# Editing a minibinder against the NAC domain of Arabidopsis NAC protein 86

The starting design was a helical minibinder of 92 residues, set against the NAC domain of NAC domain-containing protein 86 from Arabidopsis thaliana.

Target sequence: LPPGFRFHPTDEELITYYLKRKINGQEIELEIIPEVDLYKCEPWDLPGKSLIPSKDQEWFFFSPRDRKYPNGSRTNRATKGGYWKATGKDRRVSWRDRAIGTKKTLVYYRGRAPHGIRTGWVMHEYRLDESECEPSAFGMQDAYALCRVFKK

Starting binder: GAAEILAAFVREMGEAIARAGGDETLELLIRIARRYVRQLKRAILRLQERLEASSSPEERRRLEREIEEYQEAMLALYNIHEGLVAEVRARQ

Modelled complex:
């Protein structure tokens, strides 16, 4: 692989190009970000599900959301071996002074709450703001989240 | 494997350059790149399924190396595609 080749999108690019197109049903001409249900996988299995290599120990996935829980109202983000726990406040992501979405940070714990052991696995979960939905996709902004997963 | 797919991609790009000529060449090259990205994606997904089903440490290591080769090819085509798209935009 030639030096300098990388996939290194900004928060704004992740939301405005990748996530927005996915939710609005627009074709993503390059399908470089796979769809993976992150709650049916352990974080250490996620690197092997990527479509591109990672030189920075980060991986990107579209994670579908259950329609029964459209706003992520479930507080339990459990996997078979542990759970993702939100840390800090959600961050607004803006482009040219317009709010386009949000970024939530989560840390993975092994075991069962409340006795879980904190790991070095971190996820940024991006969600599209309702205002970015095309009329045909209105109300569908929570169908997918875009997740950037990395270790420490 | 991934090297054979990349070789086919390069051959098809060359044939397209020779055949199309003129203004249509870039759009044809972009379409070729997109088709091969889809082919690479399908191959990676099949290899990942095989990896999940395998309990042989030797087979798993082989599959992991093969997946990595396809991933590198995918990233290469992504960057080629982006360069072609940028060239089209520069001519508009």
């Amino acid at each position: 692989l030639p030096p300098g080749f990388r996939f290194h999108p900004t928060d704004e690019e992740l939301i405005t190009y990748y996530l927005k197109r996915k939710i609005n049903g627009q074709e993503i001409e390059l399908e470089i970000i796979p769809e993976v249900d992150l709650y049916k996988c352990e974080p250490w299995d996620l690197p092997g599900k990527s479509l591109i290599p990672s030189k920075d120990q980060e991986w990107f996935f579209f994670s579908p959301r259950d329609r029964k829980y459209p706003n992520g109202s479930r507080t339990n983000r459990a996997t078979k071996g542990g759970y993702w726990k939100a840390t800090g406040k959600d961050r607004r992501v803006s482009w040219r002074d317009r709010a386009i979405g949000t970024k939530k940070t989560l840390v993975y714990y092994r075991g069962r709450a409340p006795h879980g052991i904190r790991t070095g696995w971190v996820m940024h979960e991006y969600r599209l703001d309702e205002s970015e939905c095309e009329p045909s996709a209105f109300g569908m902004q929570d169908a997918y989240a875009l997740c950037r997963v990395f270790k420490k | 494997g991934a090297a054979e797919i990349l070789a086919a991609f390069v051959r098809e790009m060359g044939e397209a350059i020779a055949r199309a000529g003129g203004d249509e060449t870039l759009e044809l090259l972009i379409r070729i790149a997109r088709r091969y990205v889809r082919q690479l994606k399908r191959a990676i997904l099949r290899l990942q399924e095989r990896l999940e089903a395998s309990s042989s440490p030797e087979e798993r290591r082989r599959l992991e190396r093969e997946i990595e080769e396809y991933q590198e090819a995918m990233l290469a085509l992504y960057n080629i595609h982006e360069g072609l798209v940028a060239e089209v935009r520069a001519r508009q």

Binder helices 2 and 3 lay across a site made mostly of loops. Binder K41, I44, Q48, Q71 and M74 gathered around the target stretch from G48 to P53. Binder R34, V37, Y78 and H81 met the target loop that carries E29, L30 and I32, while binder L75 and N79 reached target R6 and F5, respectively.

All structures here were modeled, and every verdict on binding is a prediction drawn from them, not a measurement. Each mutant was built on the best design so far, called the working design, and compared with it.

## 1. Mutant Q71R

Under Q71R, the predicted interface with the target became stronger. On binder helix 3, Q71 had hydrogen-bonded to the backbone of target S50 and rested against L51, I52 and P53. Arginine kept all of this and also reached the backbone of target P47 and G48. Its long, positively charged side chain suits exposed carbonyl oxygens, although this edit could not separate the effects of reach, charge and added bonds. Q71R entered the working design.

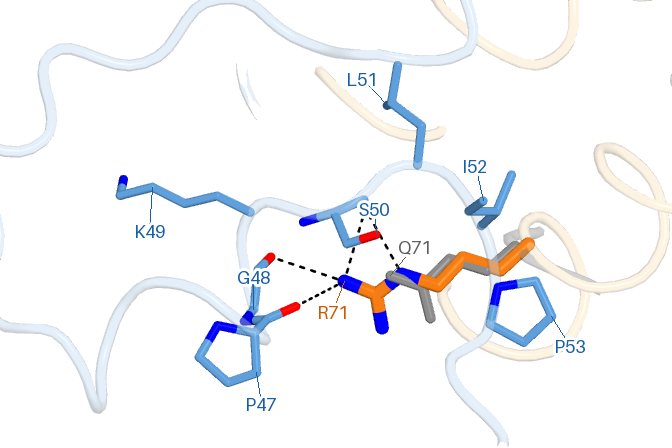
Q71R beside target P47 to P53, with the old side chain in gray, the new one in orange and target residues in blue. The close-ups each come from a single predicted structure, whose polar contacts are dashed; the text goes by what most predictions agree on, which may be fewer bonds.

## 2. Mutant L75V

L75V was predicted to be a neutral change. On helix 3, leucine had touched target F5, R6 and P53, and valine reached the same residues plus I52. A smaller hydrophobic side chain apparently served as well here. The working design kept L75.

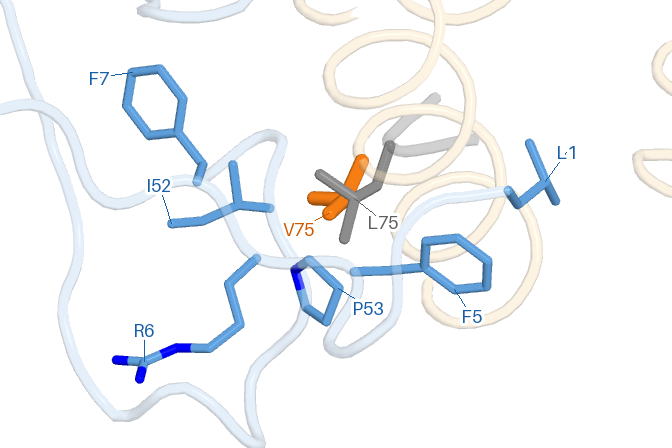
L75V among target L1, F5, R6, F7, I52 and P53.

## 3. Mutant E72S

The E72S mutant's computed affinity stayed about level with the working design's. This helix 3 glutamate had leaned on target P53 and formed a salt bridge with K55, whereas serine only grazed P53. The bridge seemed to be worth little, as is common for ion pairs that compete with water. The edit was dropped.

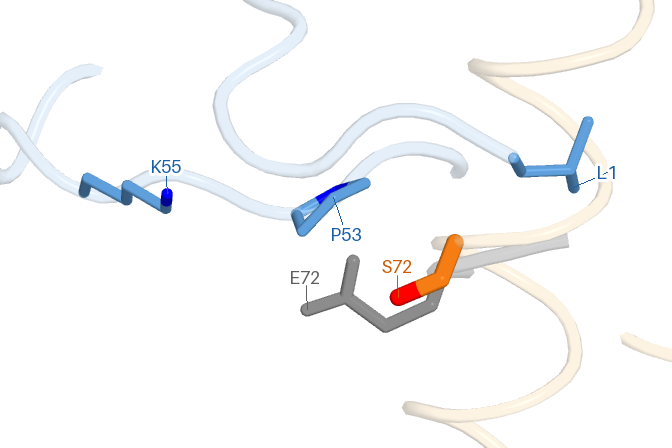
E72S with target L1, P53 and K55.

## 4. Mutant R34K

When R34K was modeled, the stability of the complex was essentially unaffected. On helix 2, arginine had lain against target E29 and paired with its charge. Lysine formed salt bridges with both E27 and E29, so either basic residue seemed to suit this acidic target loop. The working design was left as it was.

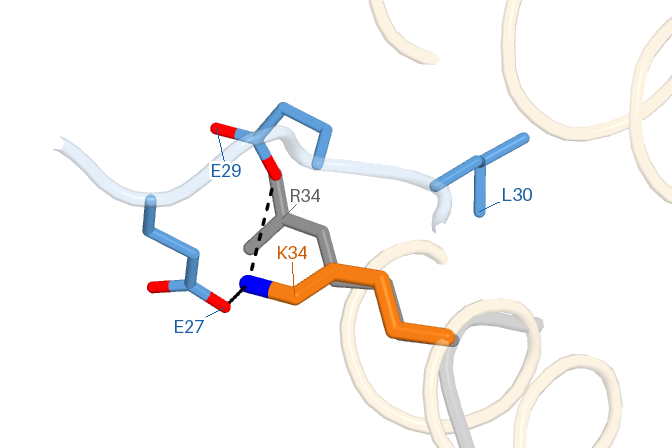
R34K facing target E27, E29 and L30.

## 5. Mutant R71K

Swapped into the working design, R71K did not appreciably alter predicted binding. Lysine held the backbone hydrogen bond to target S50 and the contacts with L51 and P53, but gave up those with P47, G48 and I52. Arginine's extra hydrogen bonds were therefore unlikely to explain its advantage over glutamine by themselves. The length and positive charge it shares with lysine fitted the results better. R71 stayed.

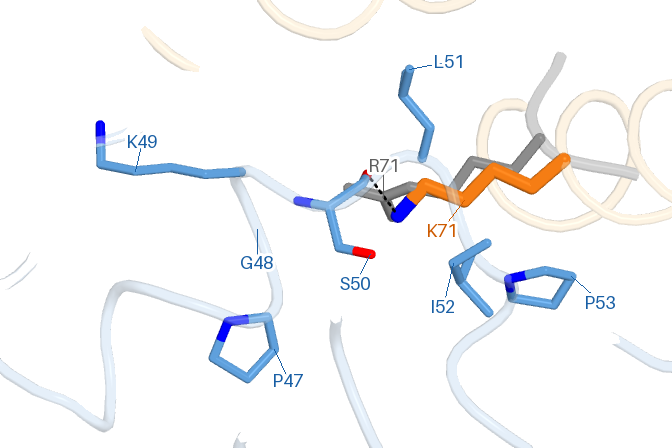
R71K alongside the target stretch from P47 to P53.

## 6. Mutant H81F

Under H81F, the modeled interface became slightly stronger. Both rings, projecting from helix 3, rested on target L30, and the less polar phenylalanine was plausibly the better partner for a leucine. Other contacts shifted too: binder I30 met target E29, and binder K41 lost its salt bridge to target E31. The source of the small gain thus remained uncertain. H81F was carried forward with Q71R.

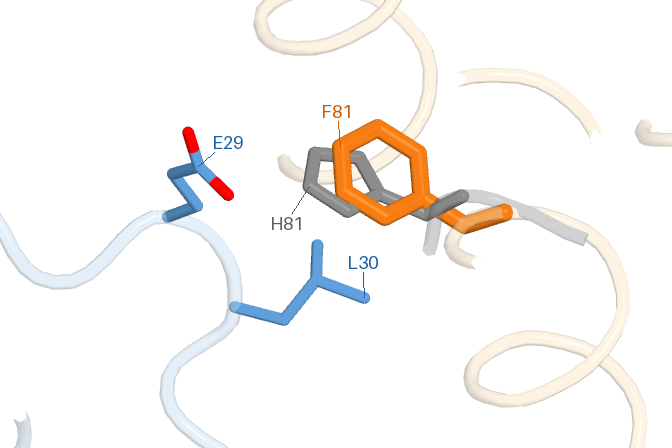
H81F next to target E29 and L30.

## 7. Mutant N79L

N79L gave what was predicted to be a worse binder. In the working design, this helix 3 asparagine touched target F5 and hydrogen-bonded to the backbone of R6. Leucine preserved the F5 contact, but its side chain cannot form hydrogen bonds. Since the two residues are similar in size, the loss probably came from denying the target backbone a polar partner. N79 was retained.

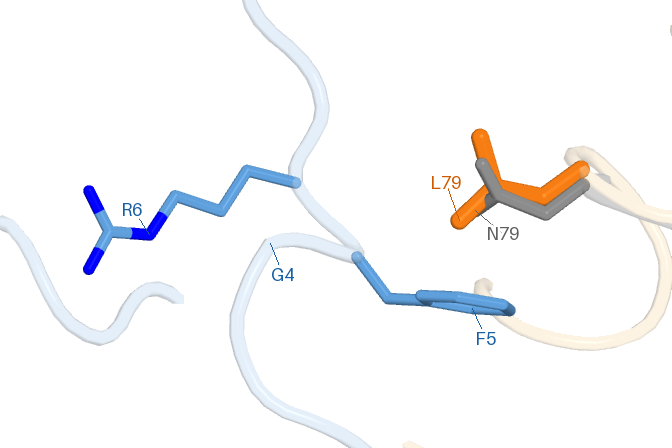
N79L near target G4, F5 and R6.

## 8. Mutant L75W and A76W

With L75W and A76W together, predicted affinity sank far below that of the working design. On helix 3, W75 kept leucine's contacts with target F5, R6 and P53, added L1 and F7, and hydrogen-bonded to the F5 backbone. Binder position 76 traded target F5 for P2.

These richer contacts did not explain the result. Two adjacent bulky rings may have crowded the helix against the target's N-terminal segment, but neither edit could be blamed alone. Both were discarded.

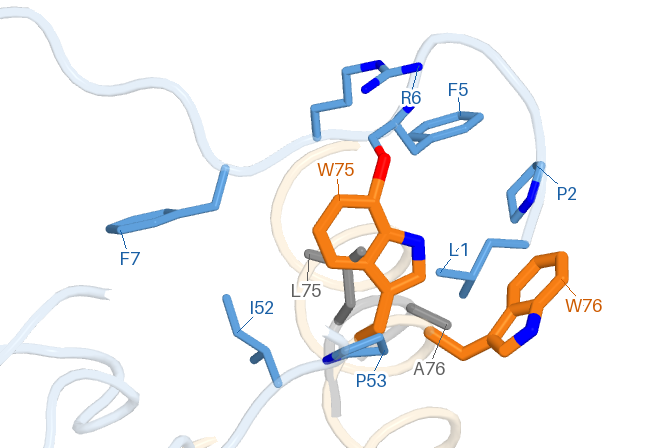
L75W and A76W with target L1, P2, F5, R6, F7, I52 and P53.

## 9. Mutant I30E

When I30E was modeled, the complex was destabilized. Binder I30, on helix 2, had rested against target E29. Glutamate still touched that residue but placed one negative charge close to another, making repulsion the likely cause. The working design kept I30.

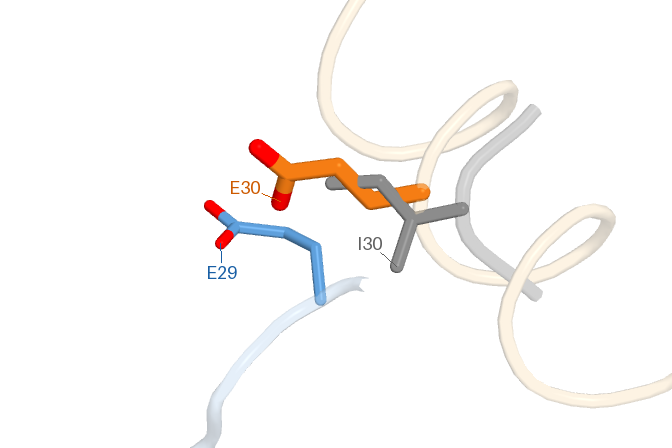
I30E opposite target E29.

## 10. Mutant L77E

Introduced into the working design, L77E left expected binding about the same. The helix 3 leucine had touched target L30, while glutamate found no lasting partner on the target. That contact appeared dispensable, perhaps because other binder residues, including F81, also covered target L30. The edit was not adopted.

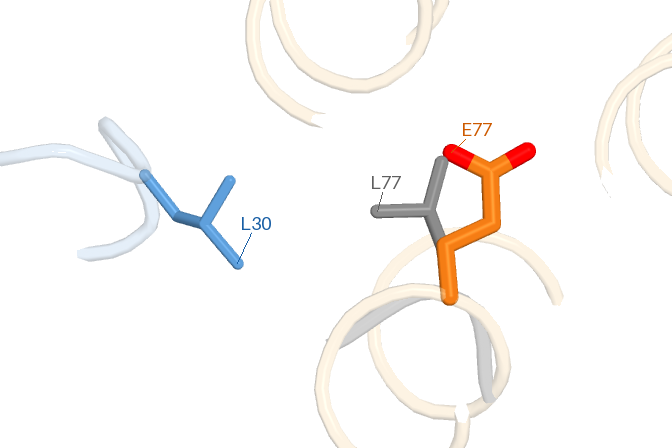
L77E and target L30.

## 11. Mutant I30T

Under I30T, the predicted interface became neither stronger nor weaker. Threonine sat against target E29 as isoleucine had. This helix 2 position thus accepted a smaller, polar but uncharged residue, supporting the inference that glutamate had been penalized for its charge. Binder I30 remained.

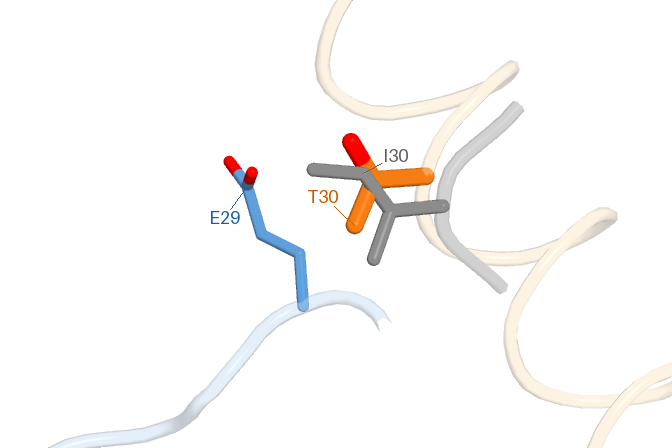
I30T beside target E29.

## 12. Mutant E82Y

E82Y was computed to make a worse binder. The helix 3 glutamate had sat near the like charge of target E29. Tyrosine removed that pairing, hydrogen-bonded to target Y17 and E29, and touched L30, all of which looked helpful. Binder R89 lost its salt bridge to target E29, but the same loss had accompanied I30T without harm. The contacts therefore offered no clear explanation, and E82 was kept.

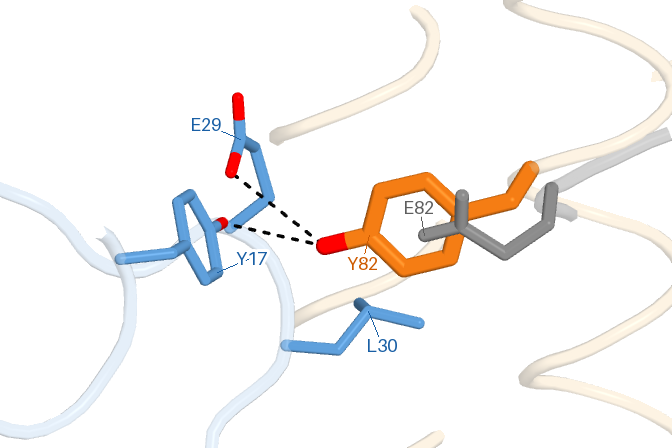
E82Y among target Y17, E29 and L30.

## 13. Mutant Y78F

The Y78F mutant's predicted affinity held roughly level with the working design's. On helix 3, phenylalanine nestled against target F7, L30 and I32 just as tyrosine had. The ring seemed to do the work in this hydrophobic patch, with little help from the hydroxyl. Y78 stayed.

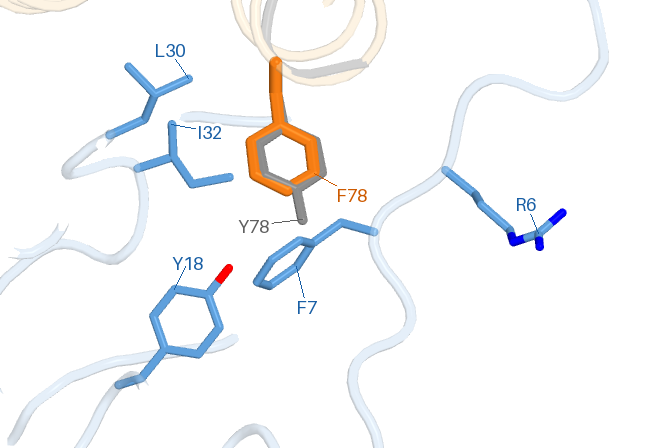
Y78F with target R6, F7, Y18, L30 and I32.

## 14. Mutant R34K and V85K

When R34K and V85K were modeled together, the complex was stabilized. On helix 2, K34 kept arginine's packing and salt bridge with target E27, and lay against E29 instead of bonding to its backbone. On helix 3, V85 had made no persistent target contact, whereas K85 formed a salt bridge with target E29, and binder R89 lost its own.

R34K had been neutral in an earlier background, which hinted that the new charge at position 85 mattered more, though the pair alone could not establish that. Both edits joined the working design.

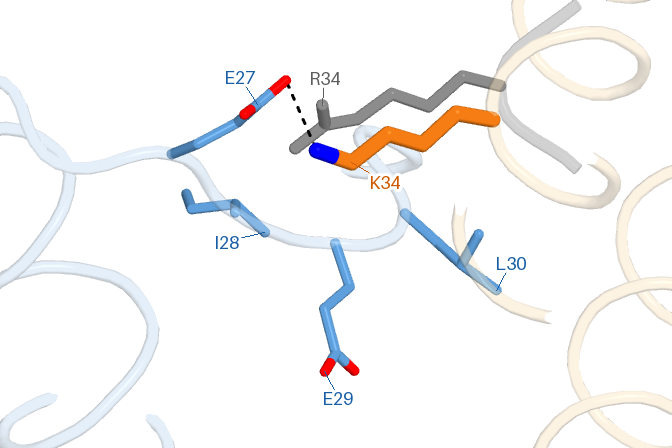
The R34K edit beside target E27, I28, E29 and L30.

## 15. Mutant V10Q

Placed in the working design, V10Q made no real difference to modeled binding. Neither valine nor glutamine at this helix 1 position made sustained contact with the target, which probably explained why the change in polarity mattered so little. V10 was kept.

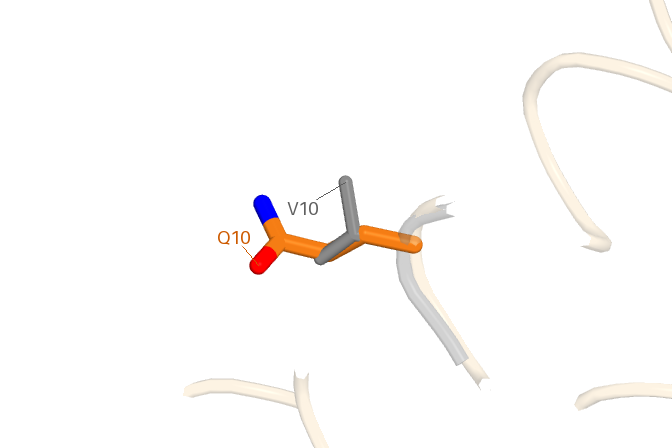
V10Q, with no target residue near enough to be drawn.

## 16. Mutant K34R

Under K34R, the computed interface was about as strong as before. Arginine kept the salt bridge to target E27 and replaced lysine's packing against E29 with hydrogen bonds to the backbone of I28 and E29. Because this reversal left binder K85 in place and preserved the gain, it pointed to V85K as the useful half of the earlier pair. The working design continued with K34.

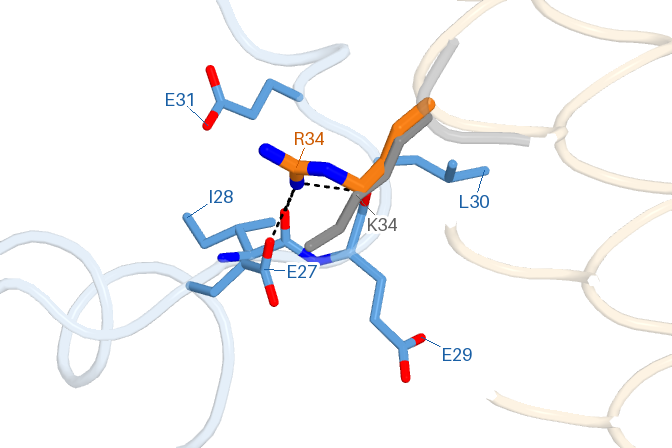
K34R along the target loop from E27 to E31.

## 17. Mutant K85Y

K85Y yielded a binder expected to be worse. Lysine had paired with target E29, while tyrosine, like the original valine, made no stable target contact. A few contacts elsewhere also disappeared, but all three residues tried here fitted one reading: this part of helix 3 benefited from a positive charge within reach of the acidic loop. K85 stayed.

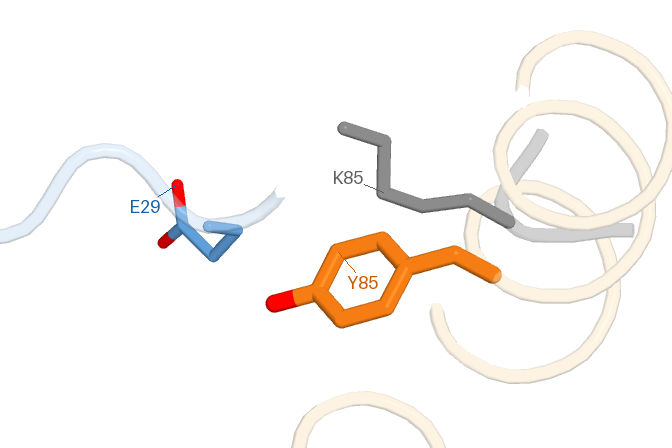
K85Y and target E29.

## 18. Mutant V10Q and Q39R

With V10Q and Q39R combined, predicted affinity remained close to the working design's. Neither position 10 on helix 1 nor position 39 on helix 2 engaged the target consistently, before or after. An added positive charge apparently brought little without an acidic partner to meet. Neither edit was carried forward.

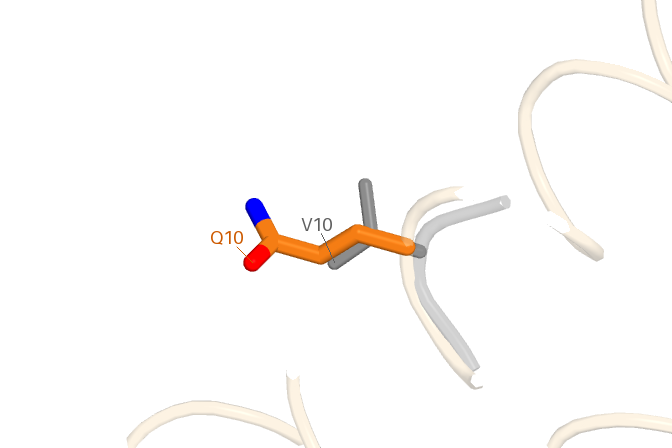
The V10Q edit, with no target residue close enough to appear.

## 19. Mutant I80E and G83A

Swapped into the working design, I80E and G83A left predicted binding largely unchanged. On helix 3, glutamate gave up isoleucine's contact with target F5, and position 83 had no steady partner as either glycine or alanine. Binder N79 also left target F5 and moved its backbone hydrogen bond from R6 to G4, so it may have needed a backbone partner more than any particular one. Offsetting effects of the two edits could not be excluded, and neither was kept.

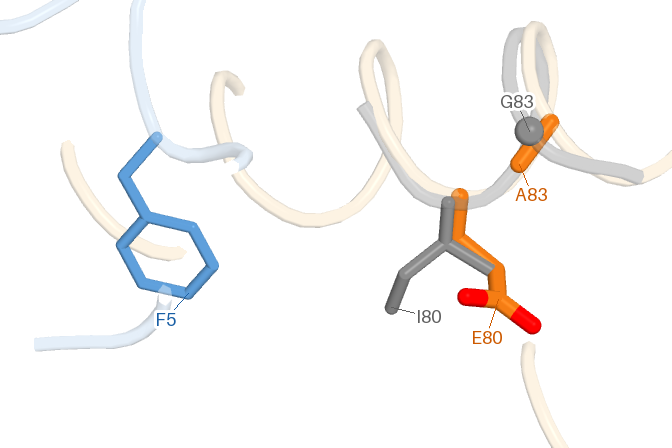
I80E and G83A with target F5.

## The final design and what the target wants

The best design overall was mutant 14, which carried R34K, Q71R, H81F and V85K. It was predicted to bind far better than the start, and its interface was modeled with confidence.

Final binder: GAAEILAAFVREMGEAIARAGGDETLELLIRIAKRYVRQLKRAILRLQERLEASSSPEERRRLEREIEEYREAMLALYNIFEGLKAEVRARQ

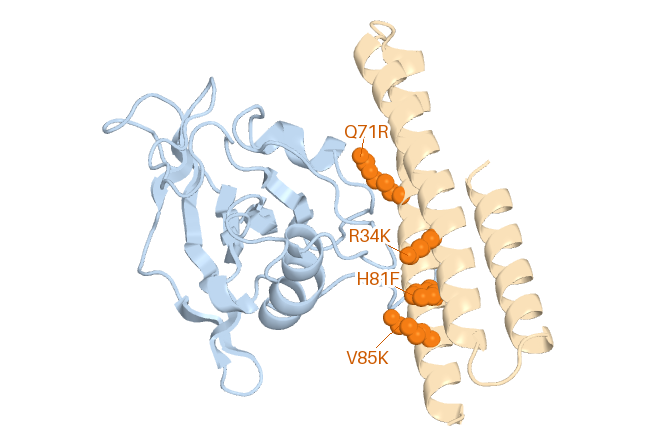
The whole final complex, with the target in pale blue, the binder in pale orange and side chains that differ from the start as orange spheres.

The predictions favored long, positively charged side chains at two binder positions. At 71, arginine or lysine suited the target backbone around S50. At 85, lysine paired with target E29. Binder position 34 faced the same acidic loop and accepted either basic residue.

They also favored a hydrophobic center, with tyrosine or phenylalanine at binder 78 against target F7, L30 and I32, and a slight preference for phenylalanine over histidine at binder 81. Leucine or valine served at binder 75, while binder 79 did better with asparagine, which could bond to the target backbone. Binder V37, K41, I44, Q48 and M74 also lined the interface, but their preferences went untested.

The models argued against a negative charge at binder position 30, leucine at 79, tyrosine at 82 or 85 and, most strongly, paired tryptophans at 75 and 76. Extra contacts were an unreliable guide, and the predicted gains came from side chains whose charge or polarity matched the part of the target they faced.